# Fitting a nanobody to a Ner DNA-binding domain

The surface our binder covers takes in the end of one helix, the short glycine-rich loop that follows, and a second helix bearing lysines and a tyrosine. It belongs to a Ner winged helix-turn-helix DNA-binding domain-containing protein from Rhodobacterales.

The target: MRHNDIPIDRARHARIKCELEIRGLKLTDLAQRIGVGASAVSSVSLGKSRSEKIEKYLASVLNQSVEELFPERYAQSEVAEEQSPGNAVNP

The starting nanobody: QVQLVESGGGLVQPGGSLRLSCAASGFTFSDAIMNWYRQVPGQGLEWVTSIQPGGDTFYADSVKGRFTVSRDNPKSTVSLQMNSLKPEDTGVYYCMAIDMSGDFTEHWGQGTQVTVSS

This is the structural model for those sequences.
Amino acid sequence: MRHNDIPIDRARHARIKCELEIRGLKLTDLAQRIGVGASAVSSVSLGKSRSEKIEKYLASVLNQSVEELFPERYAQSEVAEEQSPGNAVNP
Amino acid sequence: QVQLVESGGGLVQPGGSLRLSCAASGFTFSDAIMNWYRQVPGQGLEWVTSIQPGGDTFYADSVKGRFTVSRDNPKSTVSLQMNSLKPEDTGVYYCMAIDMSGDFTEHWGQGTQVTVSS
């Protein structure tokens, strides 16, 4: 089995953009609001880079937990029997 | 009881200067990203500037070189120094916080009026 294709997830990226559009937002609006470079949010959304800050903000804007939005990036989180209200990184 | 209270607005002539202040309470200010927005009559809400907890700043092209944002974490305030003001800078200026230590909720102030008129 080969694993040379780093998972750039264009399908999820497209869904994120669609959900933002429904809310009247663009990825560049989010970049401005959290004070990062113009392409930083899209790079994290695609999977070209990682940022816990940007990932959490995206999840918050979309009213999801970070584990729901990026399950493969937070797979090490305890998905145990215990409930984690609010932020899954900080139950 | 998050509160953001803007002050320092007023009437000023073109080419003048004005300093806005935003006093924050009810959240961990030192972990928040602070923003200034403005509402120009007849236009939508326009992003003006952001300042990170660590002090890094970002500006809209229309205000670069004229406006300077700063923060004072011990006093829980963010300030906007506006120089070389133009009539097109007229609007209601809003302070906005993204509270990263909480739930990344956006908190908005009530705004302060800036009028640049010859």

Numbering runs sequentially along each chain, without an antibody scheme. All structures and binding outcomes here are computed, not measured. In each round, a script makes substitutions in the parent sequence, the best design so far. Substituted residues are always the nanobody's, and CDR1, CDR2 and CDR3 are its binding loops.

## Round 1: valine in place of Ile33

Ile33, in CDR1, rests against the target's Ile34. Is a smaller side chain favorable here?

Yes, the prediction improves, and this becomes the parent sequence. Valine keeps the contact, while the binder's Met100 reaches target Ile34 and its Phe104 reaches target Ser60. Binder Glu106 loses a hydrogen bond to target Tyr57. Trimming one carbon may let the surfaces settle closer.

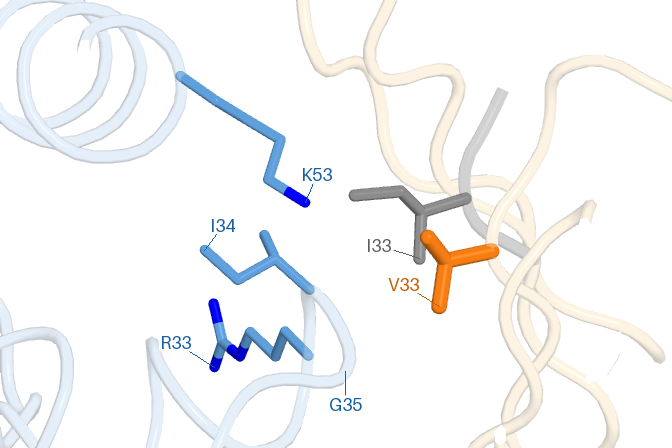
Valine in place of Ile33, with the old side chain gray, the new one orange, and target Arg33, Ile34, Gly35 and Lys53 blue. Throughout, dashed lines are the polar contacts of just the one model drawn; a bond that most other predictions lack is treated as absent in the text.

## Round 2: valine in place of Met100, arginine in place of Glu106

In CDR3, Met100 touches target Ile34 and Lys53, and Glu106 forms a salt bridge with target Arg33. How does the variant compare with its parent?

It is predicted to bind far worse, with no reliable placement on the target. Arginine facing arginine probably repels, though valine's shorter reach could also matter.

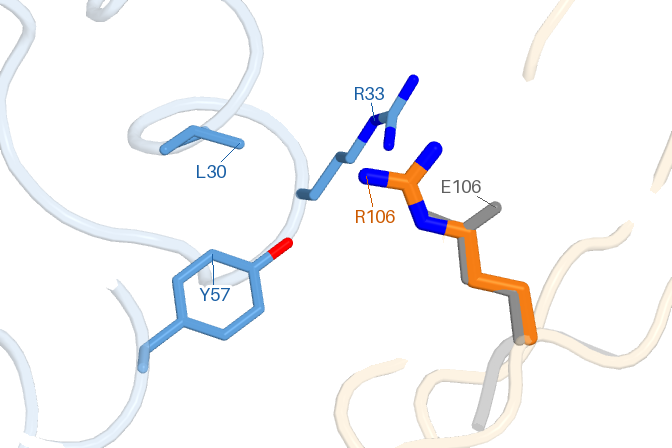
Arginine at 106, overlaid on the parent's pose near target Arg33 and Tyr57.

## Round 3: glutamate in place of Asn35, leucine in place of Phe58

Asn35 of CDR1 hydrogen-bonds to the backbone of target Arg33, while Phe58 of CDR2 covers target Gly35 and Val36. Would the complex be more or less stable?

Much less stable, by prediction, and its arrangement is uncertain. Glutamate cannot donate asparagine's hydrogen bond, and leucine lacks a flat ring. Either could be responsible.

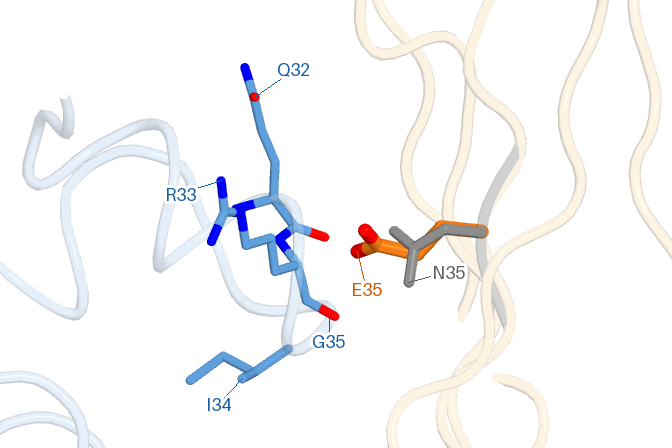
Glutamate at 35, overlaid on the parent's pose beside target Gln32 to Gly35.

## Round 4: isoleucine in place of Val33, asparagine in place of Ser50

Val33 touches target Ile34, and Ser50 of CDR2 hydrogen-bonds to the backbone of target Gln32. Do these substitutions help?

No, they are computed to be unfavorable. Asn50 bonds to the backbone of both Gln32 and Arg33 on the target, and CDR3 gains hydrogen bonds too. But the binder's Gln52, Phe58 and Met100 lose contacts with target Gly35, Val36 and Ile34, respectively. The added bulk may shift the fit.

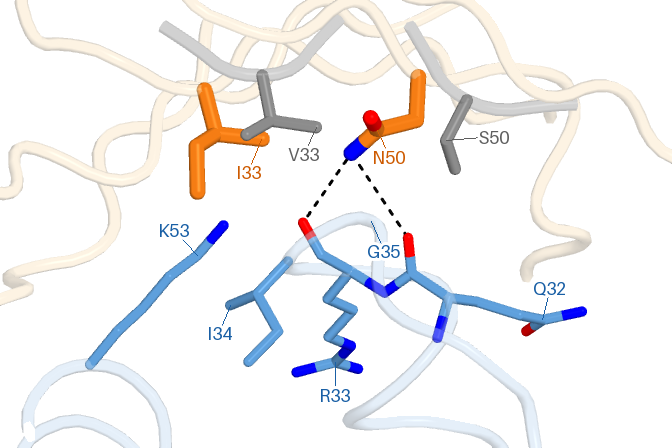
Asparagine at 50 and isoleucine at 33, near target Gln32 to Gly35.

## Round 5: tyrosine in place of Phe58, tryptophan in place of Phe104

Phe58 lies over target Gly35 and Val36, and Phe104 of CDR3 lies against target Lys56, Tyr57 and Ser60. How do larger aromatics compare?

Predicted binding is much worse, without a dependable pose. One of them may not fit, but this pair cannot tell us which.

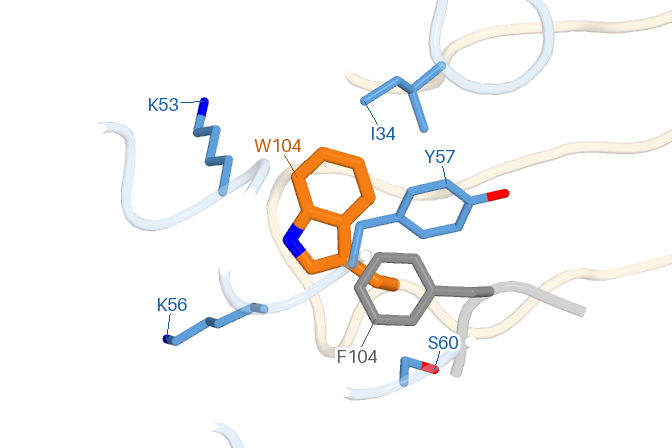
Tryptophan at 104, among target Ile34, Lys53, Lys56, Tyr57 and Ser60.

## Round 6: serine in place of Phe58, glutamate in place of Phe104

The same rings, one on the target's loop and one on its second helix, give way to polar side chains. What happens to stability?

The modelled complex is far less stable and has no clear geometry. Glutamate might suit the nearby target lysines, but losing both rings probably removes too much packing.

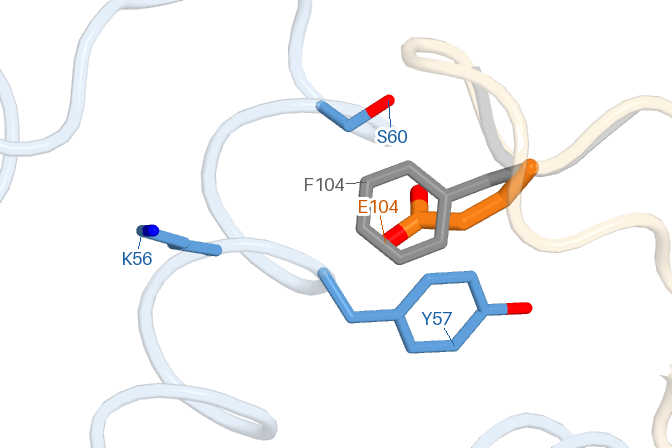
Glutamate at 104, overlaid on the parent's pose by target Lys56, Tyr57 and Ser60.

## Round 7: asparagine in place of Gln52, serine in place of Met100

Gln52, in CDR2, hydrogen-bonds to the backbone of target Ile34 and Gly35. Met100 touches target Ile34 and Lys53. Is shortening both favorable?

No, the prediction is strongly unfavorable, and no convincing complex forms. Asparagine keeps the amide, whereas serine gives up methionine's long nonpolar chain, so serine is the likelier suspect.

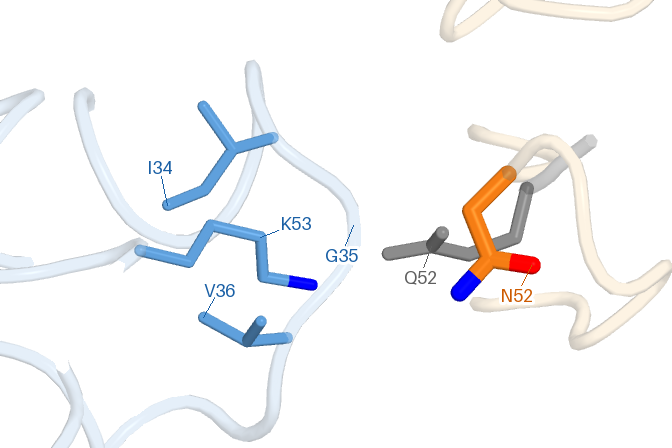
Asparagine at 52, overlaid on the parent's pose near target Ile34, Gly35 and Lys53.

## Round 8: tyrosine in place of Phe58, leucine in place of Ile98

Phe58 covers target Gly35 and Val36, while Ile98 of CDR3 meets target Arg33 and Tyr57. How does this variant measure up?

It is predicted to bind better and becomes the parent sequence. Tyr58 extends to target Gly37, and Leu98 adds target Ile34, which Met100 no longer touches. Binder Gln52 gains a hydrogen bond to target Lys53. Either substitution may improve the fit, and tolerance of tyrosine points to tryptophan as the trouble in round 5.

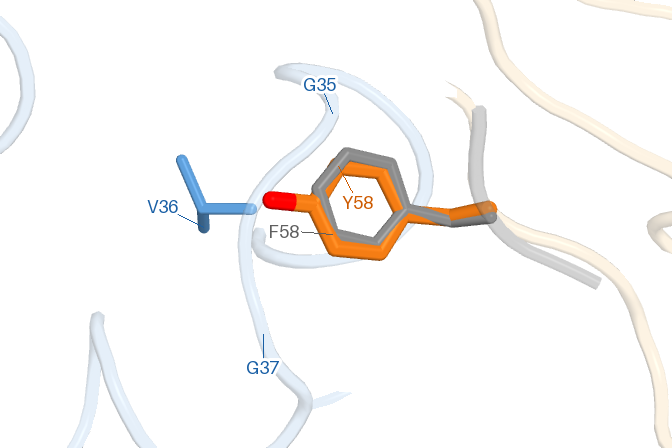
Tyrosine at 58, with target Gly35, Val36 and Gly37.

## Round 9: glutamate in place of Pro53

Pro53, in CDR2, has no lasting contact with the target. Would an acid here make the complex more or less stable?

Computed stability is about the same, so the parent stays. Glu53 forms a salt bridge with target Lys53, but neighboring Gln52 loses its hydrogen bonds to that lysine and to the backbone of target Ile34. Gain and loss seem to cancel.

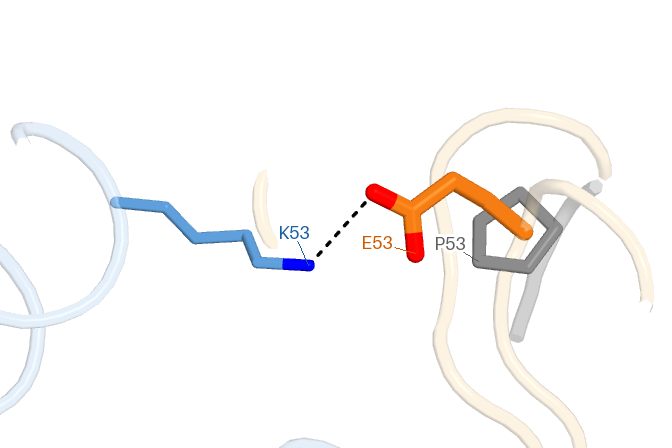
Glutamate at 53, with target Lys53.

## Round 10: isoleucine in place of Val33

Val33 still sits against target Ile34. Is restoring the original residue, by itself, favorable?

No, the prediction worsens. Isoleucine touches the same target residue, so the contacts don't explain why. The result agrees with round 1 and suggests isoleucine contributed to the decline in round 4.

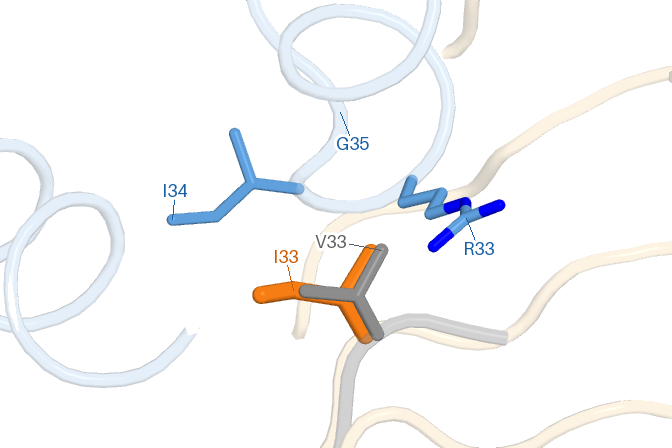
Isoleucine at 33, with target Arg33, Ile34 and Gly35.

## Round 11: glutamine in place of Ser50

Ser50 hydrogen-bonds to the backbone of target Gln32. How does a longer polar side chain compare?

It is expected to bind far worse, with no trustworthy pose. Glutamine can make hydrogen bonds too, but probably lacks room this close to the target's backbone.

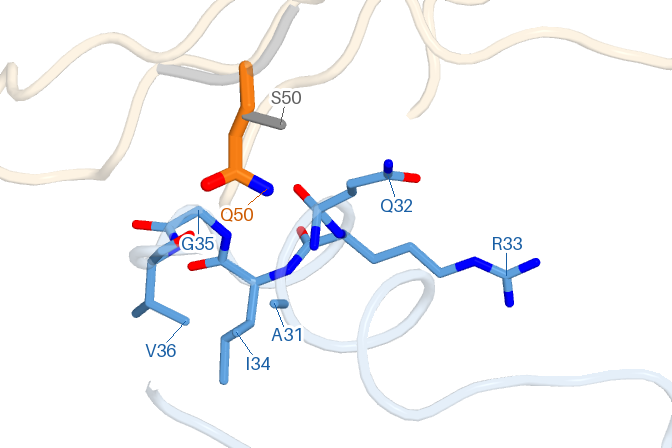
Glutamine at 50, overlaid on the parent's pose beside target Ala31 to Val36.

## Round 12: alanine in place of Leu98, arginine in place of Phe104

Leu98 contacts target Arg33, Ile34 and Tyr57, and Phe104 contacts target Lys56, Tyr57 and Ser60. Does the complex gain or lose stability?

It loses a great deal in the prediction, and the docking is unresolved. Alanine likely leaves a hollow, while arginine brings positive charge toward the target's lysines.

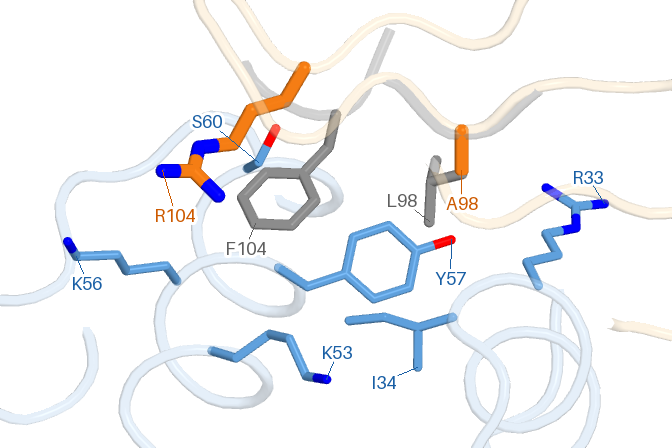
Alanine at 98 and arginine at 104, overlaid on the parent's pose near target Ile34, Lys56 and Tyr57.

## Round 13: leucine in place of Gln52, lysine in place of Glu106

Gln52 hydrogen-bonds to the target's Lys53 and the backbone of its Ile34 and Gly35. Glu106 pairs with target Arg33. Is this exchange favorable?

No, it is modelled as very unfavorable, with no settled pose. Leucine's side chain cannot hydrogen-bond, and lysine reverses the charge facing Arg33, echoing round 2. Both may hurt.

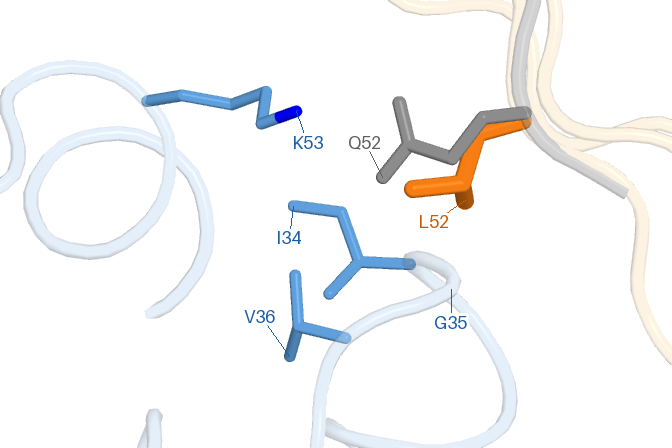
Leucine at 52, overlaid on the parent's pose near target Ile34, Gly35 and Lys53.

## Round 14: glycine in place of Val33, tryptophan in place of Tyr58

Val33 touches target Ile34, and Tyr58 spans target Gly35 to Gly37. Is binding better or worse than the parent's?

Far worse, the prediction says. Trp58 still covers the loop and even hydrogen-bonds to the backbone of target Gly35, but Gly33 makes no sustained contact. Binder Gln52 loses its bonds to target Ile34 and Lys53. Although Met100 regains target Ile34, the gap left by valine may loosen the interface, or the larger ring may displace it.

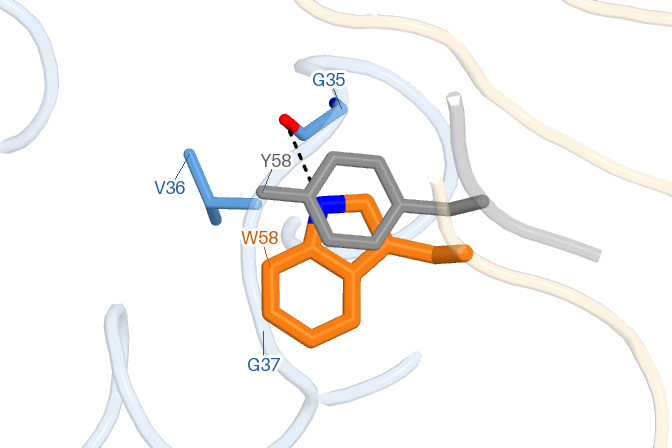
Tryptophan at 58, with target Gly35, Val36 and Gly37.

## Round 15: phenylalanine in place of Leu98, proline in place of Phe104

Leu98 and Phe104 both lean on target Tyr57, with Leu98 also reaching target Arg33 and Ile34. How stable would this complex be?

It is computed to be much less stable, with no well-defined orientation. A ring at 98 may crowd the site, while proline removes the ring at 104 and could distort CDR3.

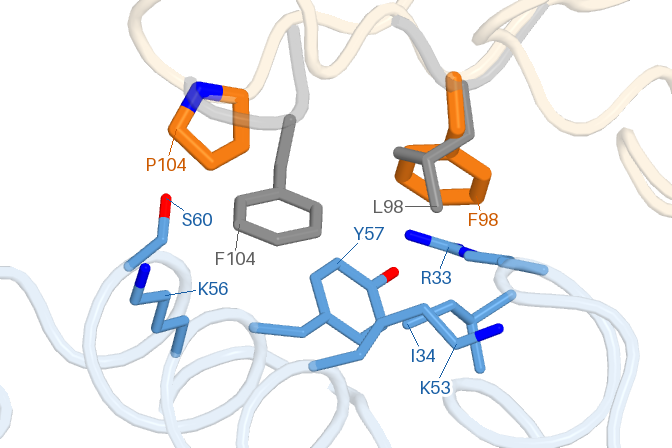
Phenylalanine at 98 and proline at 104, overlaid on the parent's pose near target Arg33, Ile34 and Tyr57.

## Round 16: threonine in place of Leu98, aspartate in place of Glu106

Both old residues touch target Arg33, Leu98 through packing and Glu106 through a salt bridge as well. Are shorter side chains favorable?

No, predicted binding drops sharply, and the binder's position is uncertain. Aspartate keeps the charge but may fall short of the arginine, and threonine offers less nonpolar surface.

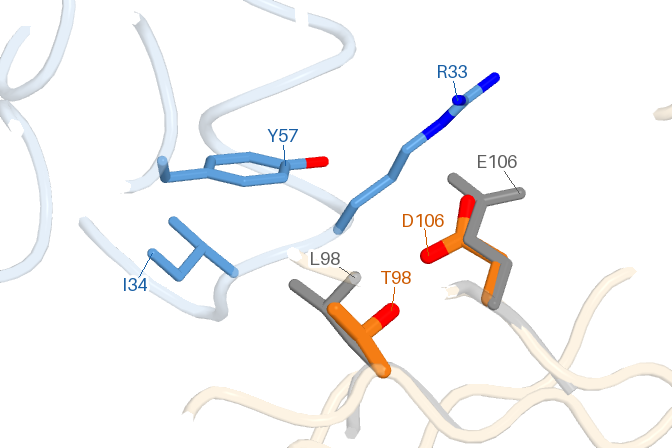
Threonine at 98 and aspartate at 106, overlaid on the parent's pose by target Arg33, Ile34 and Tyr57.

## Round 17: tyrosine in place of Asn35, asparagine in place of Ser50

Asn35 and Ser50 hydrogen-bond to the backbone of target Arg33 and Gln32, respectively. How does enlarging them compare?

The variant is predicted to bind much worse and finds no credible pose. Asn50 still allowed docking in round 4, so bulky tyrosine is probably the greater obstacle.

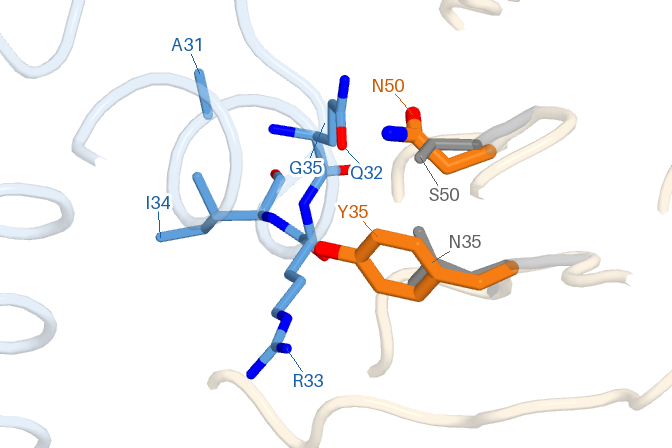
Tyrosine at 35 and asparagine at 50, overlaid on the parent's pose beside target Ala31 to Gly35.

## Round 18: asparagine in place of Gln52, glutamate in place of Pro53

Gln52 bonds to the target's Lys53 and the backbone of its Ile34 and Gly35, while Pro53 has no regular partner. Would the complex be more or less stable?

More stable, by prediction, and this becomes the parent sequence. Asn52 holds only target Gly35, Glu53 forms a salt bridge with target Lys53, and binder Phe104 gains target Ile34. Glutamate alone was neutral, so the shorter amide appears to help here, perhaps by leaving the lysine to its neighbor. That also strengthens the case against serine in round 7.

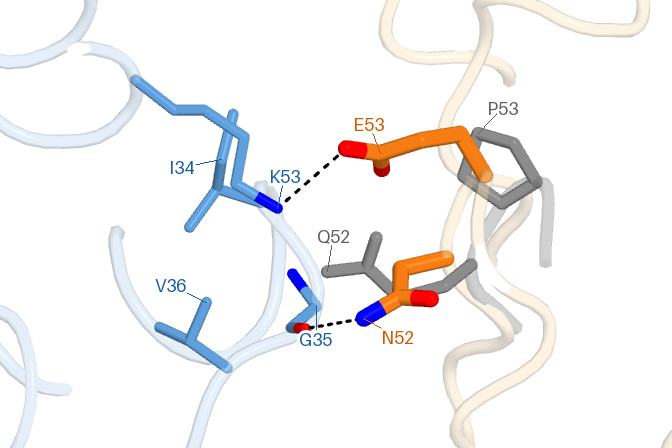
Asparagine at 52 and glutamate at 53, near target Ile34, Gly35 and Lys53.

## Round 19: phenylalanine in place of Ser101, glutamate in place of Phe104

Ser101 of CDR3 has no consistent target contact, whereas Phe104 touches target Ile34, Lys56, Tyr57 and Ser60. Is moving the ring and adding an acid favorable?

No, it is predicted to be highly unfavorable, leaving the pose in doubt. A ring at 101 probably cannot replace the packing lost at 104.

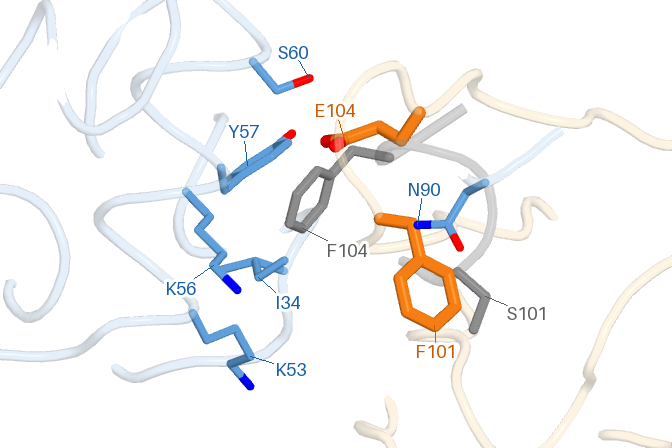
Phenylalanine at 101 and glutamate at 104, overlaid on the parent's pose near target Ile34, Lys56, Tyr57 and Ser60.

## What this target wants

The best design comes from round 18 and carries Val33, Asn52, Glu53, Tyr58 and Leu98. It is predicted to bind far better than the starting nanobody, with a confidently modelled interface.

Its sequence: QVQLVESGGGLVQPGGSLRLSCAASGFTFSDAVMNWYRQVPGQGLEWVTSINEGGDTYYADSVKGRFTVSRDNPKSTVSLQMNSLKPEDTGVYYCMALDMSGDFTEHWGQGTQVTVSS

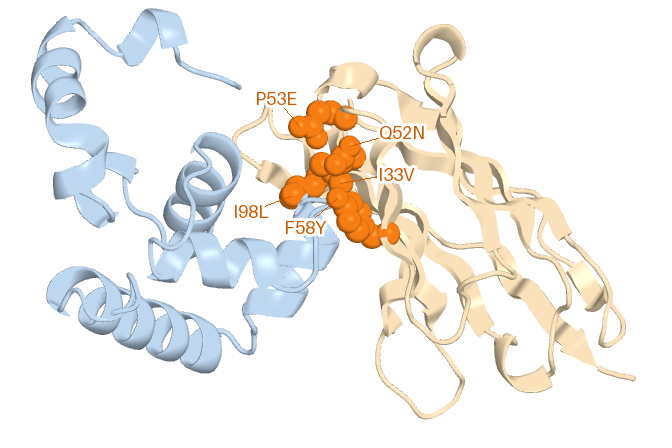
The final complex, with the target pale blue, the binder pale orange, and side chains that differ from the start as orange spheres.

The predictions favor nonpolar packing around the target's Ile34 and Tyr57, supplied by the binder's Val33, Leu98, Met100 and Phe104. At 33, valine beats isoleucine. Binder Tyr58 lays a flat ring over the target's glycine-rich loop, while Trp47 and Met96, never varied, rest on target Gln32 and Arg33.

Along the target's exposed backbone, the predictions favor compact hydrogen-bond donors: the binder's Asn35, Ser50 and Asn52. They also favor glutamates at 106 and 53, facing target Arg33 and Lys53, though the latter helps only alongside Asn52.

The models argue against a long side chain at 50. With less certainty, because these substitutions came in pairs, they also advise against positive charge at 106, bulk at 35, shrinking 98 or 100, and replacing the phenylalanine at 104.